# Side chains at the interface of a minibinder and a DUF1877 family protein

The target, a bacterial DUF1877 family protein: MRLWLEIEGEGALPILPGEGAALCAFCSFAVSRGFGATHPLIALADRLHDQHRVRMGPLTTFYDSEVEDAEDSEKLELAWQDAAELKEAAEQMITALDSDEQARTLARRGGAEELQEQAGALVAQLGQAVERARRVRLVYAL

The starting design, a 93-residue minibinder: SELDSIKAKFNMLVEHYKAAFEALMKNPEDADLKKAENDIEAYAEQIQALINEADAEEDPEKKQAMQDKLKRMIENLREMILDVIDIVRKRQQ

Folding the sequences together gives this model.
């Protein structure tokens, strides 16, 4: 599993540490937050949202990079979002993980121990997109 | 291998489905959600069966066709799961 950032009009940015696997796992489970599930990565998303006010919307706006037909292409185009909003959400998550040992424990139990490092690398890439005033999207592949 | 990557993505999607369904079972019994659960489980069984066939297939062309079909089926399963999540969110608004 891989997750990476694309900049509108410029294409894919460099491979994240660990190919973004921890981000991919977390973001995939975070779409199911808000229902009280006990899975470590869903519980992590709930904790980040409820206790640290991390914006989950930007972090869960991502699509499969494999396009087989026009419908897939249209869905992938809907993934474009504001770089500053995604950057802020990722920064909020990093700050929360740095200050909250239980959040780090949930990430480790969910197999996403590298989440904080990968989010840091993502923030650095987002800084470039913000400077160029470009939209971004998160994409994933097998 | 390509098949190992397919298995890994399927296993993660099944784990996600089971985790999300845990949350759905906290809601009152719902015929539409029960049907969606049955449809997802039946489709996941079809994917597992095709994985087992692809794992045993020795003809490279047949194995590749199975793997291509598996990629489409896994994406369809993901869409089915996301549709259920969307239904539940709309009902809680």
């Amino acid at each position: 599993m891989r997750l990476w950032l694309e900049i509108e009009g410029e294409g894919a940015l460099p491979i994240l540490p660990g190919e973004g696997a921890a981000l991919c796992a977390f973001c995939s489970f975070a779409v199911s937050r808000g229902f009280g599930a006990t899975h470590p990565l869903i519980a992590l998303a709930d904790r980040l949202h409820d206790q640290h006010r991390v914006r989950m919307g930007p972090l869960t706006t991502f699509y499969d990079s494999e396009v087989e037909d026009a419908e897939d292409s249209e869905k992938l185009e809907l993934a474009w979002q504001d770089a500053a909003e995604l950057k802020e959400a990722a920064e909020q998550m990093i700050t929360a993980l740095d200050s909250d040992e239980q959040a780090r424990t949930l990430a480790r139990r969910g197999g996403a121990e590298e989440l904080q490092e990968q989010a840091g690398a993502l923030v650095a890439q987002l800084g470039q997109a913000v400077e160029r005033a470009r939209r971004v999207r998160l994409v994933y592949a097998l | 291998s390509e098949l190992d990557s397919i298995k890994a993505k399927f296993n993660m999607l099944v784990e996600h489905y089971k985790a999300a369904f845990e949350a759905l079972m906290k809601n009152p019994e719902d015929a539409d959600l029960k049907k969606a659960e049955n449809d997802i489980e039946a489709y996941a069984e079809q994917i597992q069966a095709l994985i087992n066939e692809a794992d045993a297939e020795e003809d490279p062309e047949k194995k590749q066709a199975m793997q291509d079909k598996l990629k489409r089926m896994i994406e369809n399963l993901r869409e089915m799961i996301l549709d259920v999540i969307d239904i539940v969110r709309k009902r809680q608004q």

The binder met the target through helices 1 and 3. On the target, a helix bearing Phe29, Val31 and Ser32 led into a loop running through Phe35 to His39. The site also included Met1, Tyr140 and Leu142, at the chain's two ends, and an acidic patch comprising Asp64, Glu66, Glu68 and Asp72.

Nothing was measured in a laboratory: all structures and effects on binding were a model's predictions. Each variant was compared with the parent sequence, the best design up to that point.

## The central helix and the edges of the site

The first variant combined His16→Met and Ala20→Tyr in binder helix 1, and it ranked lower. His16 had rested against target Phe29 and hydrogen-bonded to Ser32 and the Ser28 backbone, while binder Ala20 had only grazed the target. Methionine cannot replace those bonds, but the variant could not be placed reliably, and neither mutation could be blamed alone.

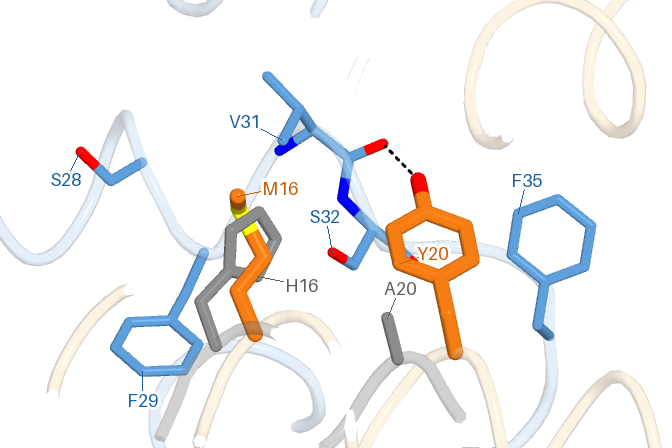
His16→Met and Ala20→Tyr near target Ser28, Phe29, Ser32 and Phe35, with old side chains gray, new ones orange and target residues blue. Throughout, dashed lines are the polar contacts of just the one model drawn; the discussion ignores those that don't recur across predictions.

Arg78→Val with Ile85→Met, both in helix 3, was inferior by the score. Arg78 had lain against target Tyr140 and hydrogen-bonded to it, and Ile85 had touched target Ser32. Valine lacks arginine's reach and polar tip, a possible cost, though the new contacts were uncertain.

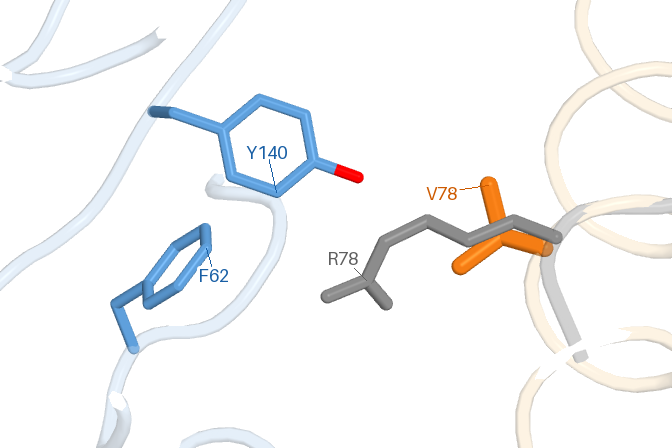
Arg78→Val beside target Phe62 and Tyr140, overlaid on the parent's pose.

Glu22→Ile, in helix 1, made binding less likely, by the model. The glutamate had hydrogen-bonded to target Thr38, which an isoleucine side chain cannot do. No dependable binding arrangement emerged.

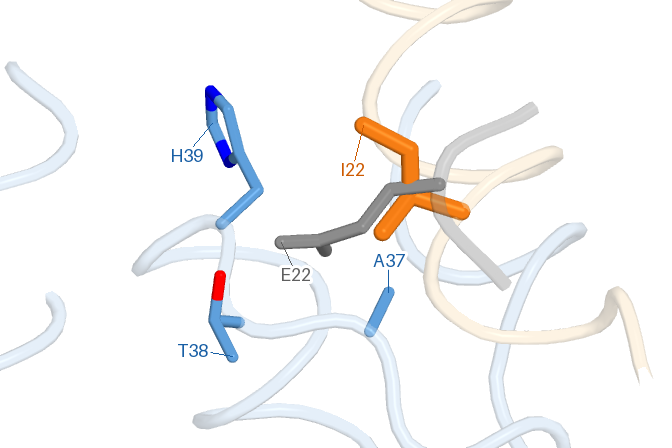
Glu22→Ile near target Ala37, Thr38 and His39, overlaid on the parent's pose.

The helix 1 pair Ile6→Leu and Glu15→Asp ranked lower. Ile6 had made no lasting target contact, whereas Glu15 had touched target Phe29 and hydrogen-bonded to His39. Shortening that side chain was the more obvious suspect, but the mutations were not separated and the complex was poorly defined.

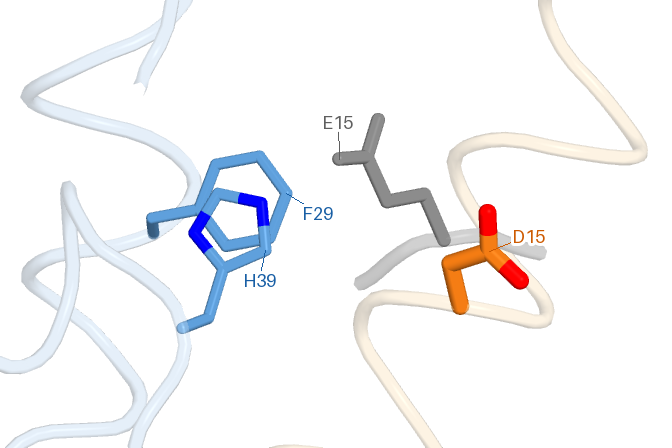
Glu15→Asp beside target Phe29 and His39.

Glu22→Asp was inferior to the parent sequence by the score, with no trustworthy placement on the target. Aspartate keeps the charge but is one carbon shorter. Together with the isoleucine result, this suggested that reaching target Thr38 took both length and polarity.

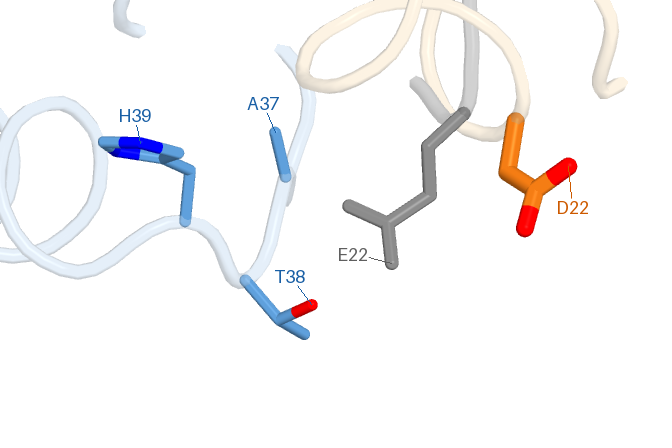
Glu22→Asp near target Ala37, Thr38 and His39.

## The acidic patch

Glu75→Lys, in helix 3, ranked far higher. The glutamate had sat against target Asp64, bringing two negative charges together. Lysine still touched Asp64, but also formed a salt bridge with target Asp72 and a hydrogen bond to the Glu66 backbone. Nearby, binder Lys71 gained a salt bridge to target Glu66, while binder Arg78 lost its packing against Tyr140. Turning repulsion into attraction probably explained the gain, and this variant became the parent sequence.

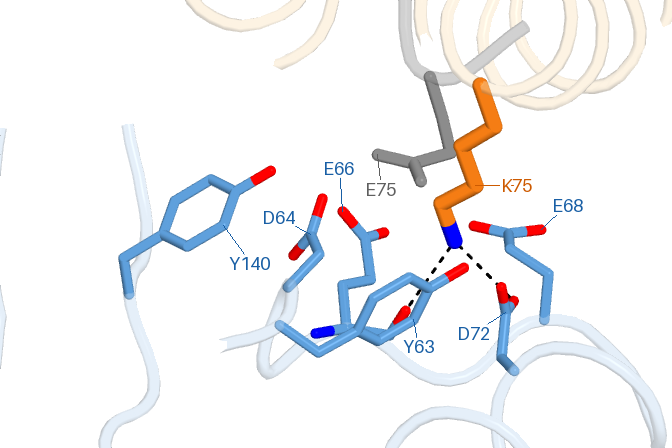
Glu75→Lys among target Asp64, Glu66, Glu68 and Asp72.

## Around target Phe35 and Glu68

With Ala20→Leu in helix 1 and Ile85→Val in helix 3, the design was far more likely to bind, by the model. Where alanine had only brushed target Ser32 and Ile42, leucine reached Phe35, and the smaller valine retained isoleucine's contacts with Ser32 and Phe35. Binder Ser5, Lys9 and Met12 also gained contacts with target Leu142, Met1 and Ser28, respectively. A better hydrophobic fit around the aromatic ring was a plausible cause, although the credit could not be divided. Both mutations were carried forward.

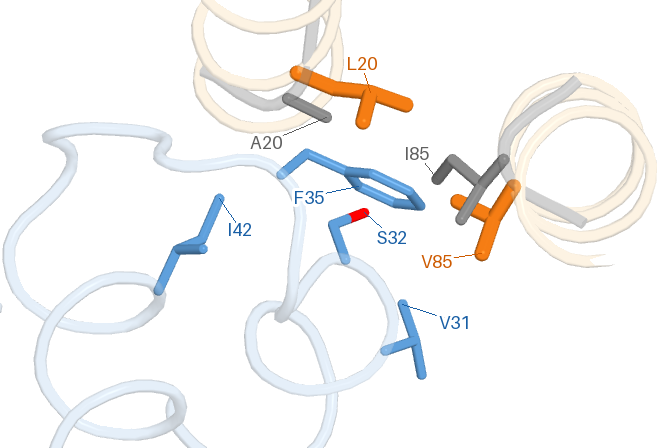
Ala20→Leu and Ile85→Val around target Val31, Ser32, Phe35 and Ile42.

Leu20→Pro ranked far lower. It removed the leucine lying against target Phe35, and the model found no convincing complex. Proline lacks the backbone amide hydrogen that a helix relies on, so it may also have distorted helix 1.

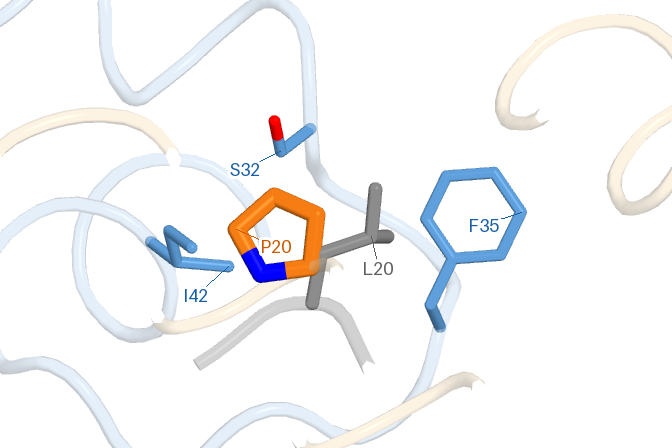
Leu20→Pro near target Ser32, Phe35 and Ile42.

Arg72→Lys, in helix 3, left the ranking about the same and was not kept. Both positively charged side chains lay against target Glu68, consistent with an even exchange.

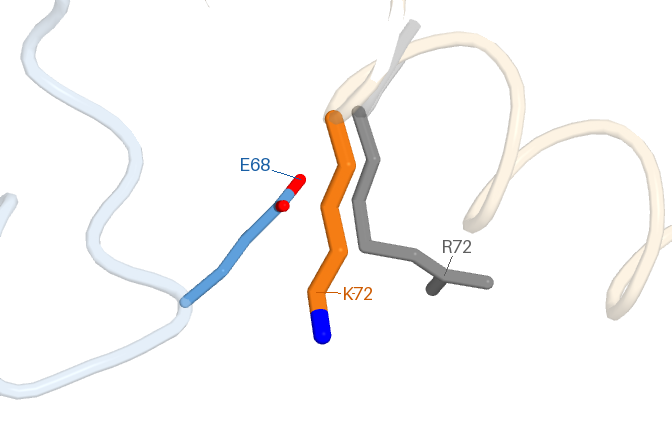
Arg72→Lys beside target Glu68.

Ala23→Phe, in helix 1, was far inferior by the score. Alanine had fitted against target Phe35 and Ala37, and phenylalanine touched both plus Gly36. Elsewhere, binder Lys71 gained packing with target Glu66, and binder Glu79 lost packing with target Lys75. These contacts did not explain so large a drop; perhaps the ring was too bulky so close to the loop.

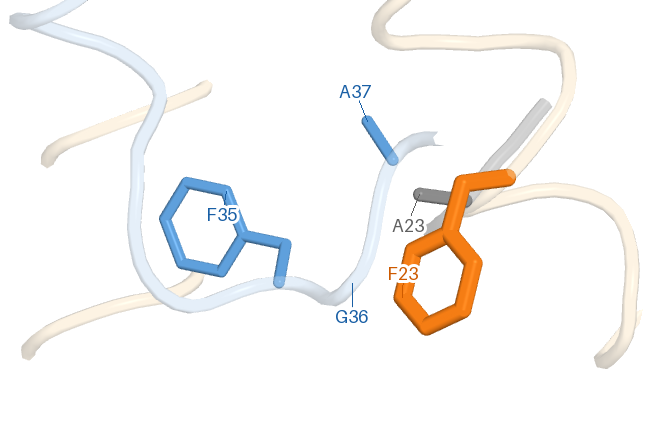
Ala23→Phe against target Phe35, Gly36 and Ala37.

## The target's chain ends

Lys9→Phe, in helix 1, ranked higher. In the parent sequence, lysine had touched target Met1, Tyr140 and Leu142, and phenylalanine kept the same partners. This largely nonpolar cluster probably suited an aromatic ring better than a charged side chain. Binder Ile74 gained contact with Leu142, while binder Ser5 lost it, Glu15 stopped packing against target His39, and binder Lys75 lost a salt bridge to target Glu68. Phe9 joined the parent sequence.

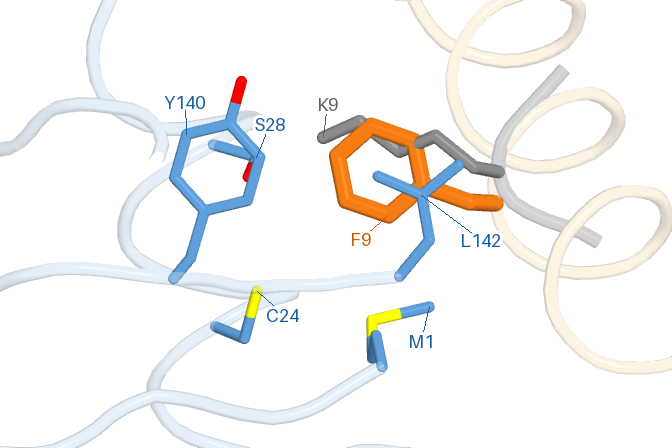
Lys9→Phe among target Met1, Tyr140 and Leu142.

## The rim of the interface and helix 2

Leu24→Ile, in helix 1, was about level by the score and was not adopted. Either isomer touched target Phe35, suggesting that branching mattered little here.

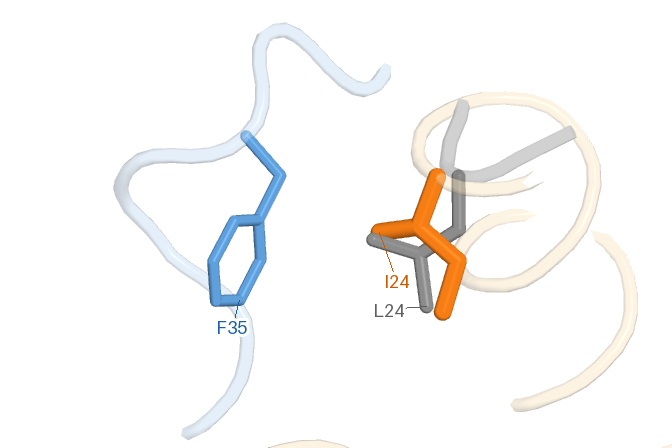
Leu24→Ile beside target Phe35.

Val88→Leu, in helix 3, was about as likely to bind as the parent sequence, by the model. Leucine kept valine's contact with target Phe35, but binder Ala23, Leu24 and Val85 lost theirs. The larger residue seemed to hold the ring at its neighbours' expense, and valine stayed.

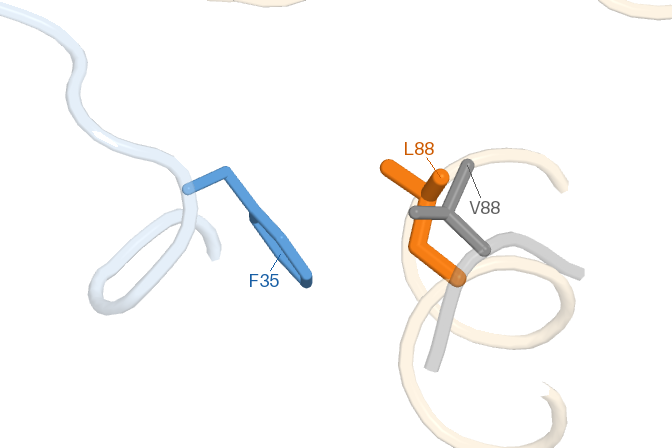
Val88→Leu beside target Phe35.

Arg72→Lys, now tried with Phe9 present, ranked about the same. Lysine preserved the contact with target Glu68 and added a salt bridge, perhaps worth little because water competes for such charges. Arginine was retained.

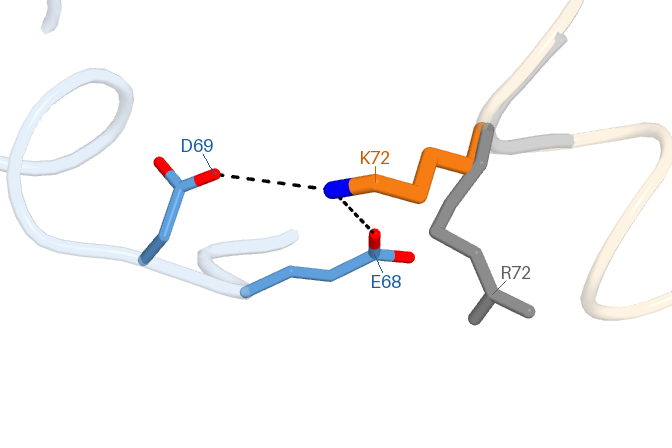
Arg72→Lys near target Glu68 and Asp69.

Lys35→Asp, in binder helix 2, made no real difference to the ranking and was set aside. Neither residue had a persistent target contact, which probably made the charge reversal harmless.

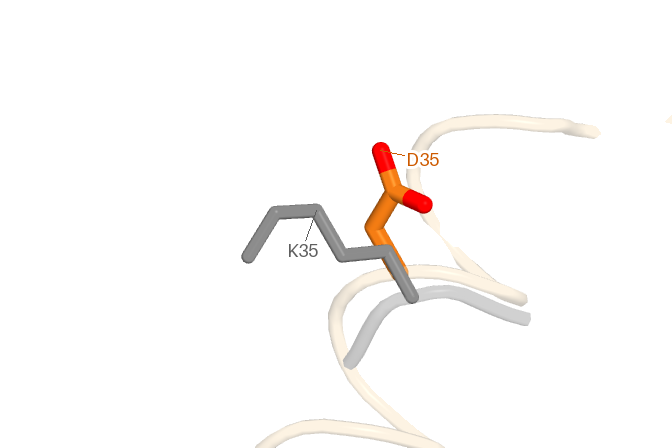
Lys35→Asp, with no target residue near enough to draw.

## Along the central helix and its surroundings

Met12→Phe in helix 1 and Arg72→Pro in helix 3 together made binding far less likely, by the model. Phenylalanine kept methionine's contacts with target Met1, Ala25, Ser28 and Phe29, whereas proline scarcely reached Glu68. Binder Ile74 and Val85 lost contact with target Leu142 and Ser32, respectively, and gains elsewhere, including a salt bridge from binder Lys75 to target Asp64, did not compensate. Proline may have disturbed helix 3, but crowding by the new ring could not be excluded.

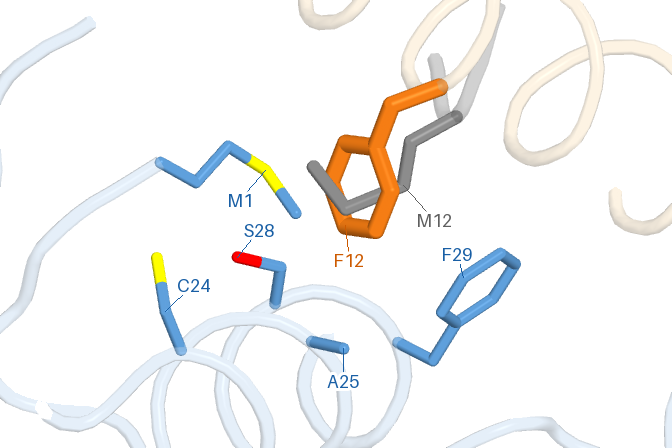
Met12→Phe among target Met1, Ala25, Ser28 and Phe29.

Leu20→Phe with Val85→Asn ranked about level with the parent sequence. Phenylalanine kept the contact with target Phe35 and added Ser32. Asparagine gave up Phe35, touched target Val31 and hydrogen-bonded to Ser32. The mutations may each have been neutral or may have offset one another, and neither was kept.

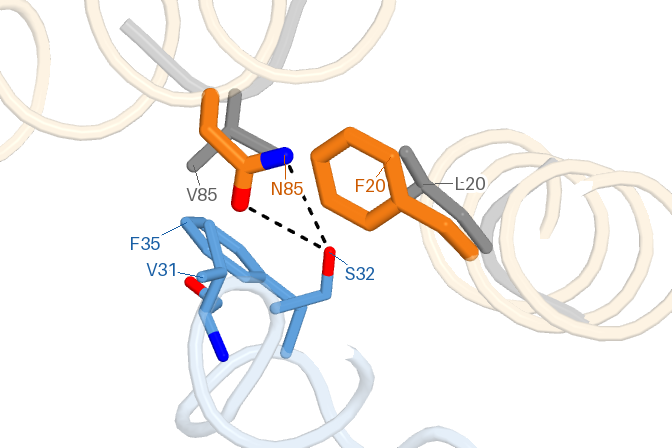
Leu20→Phe and Val85→Asn around target Val31, Ser32 and Phe35.

## The whole interface

The best design carried Lys9→Phe, Ala20→Leu, Glu75→Lys and Ile85→Val. It ranked far higher than the start, and its interface was predicted with confidence.

Its sequence: SELDSIKAFFNMLVEHYKALFEALMKNPEDADLKKAENDIEAYAEQIQALINEADAEEDPEKKQAMQDKLKRMIKNLREMILDVVDIVRKRQQ

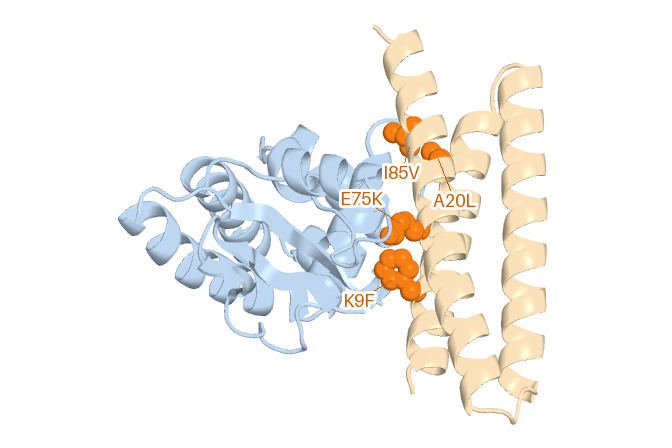
The final complex, with the target pale blue, the binder pale orange and side chains that differ from the start as orange spheres.

The predictions favored a positive charge at binder position 75, facing the acidic patch, and an aromatic ring at position 9, against the target's chain ends. Around target Phe35 they favored a nonpolar cradle of Leu20, Ala23, Leu24, Val85 and Val88. Similar hydrophobic residues were tolerated at 24 and 88, as was Phe20 paired with Asn85.

The favored design also kept binder Met12 against the central helix, hydrogen bonds from Glu15 and His16 to target His39 and Ser32, and a salt bridge from Glu79 to target Lys75. Glutamate outranked both alternatives at position 22, although its hydrogen bond was absent from the final interface. The predictions argued against an acid at position 75, a bulky ring at 23 and proline within the contacting helices, and they did not reward added contacts for their own sake.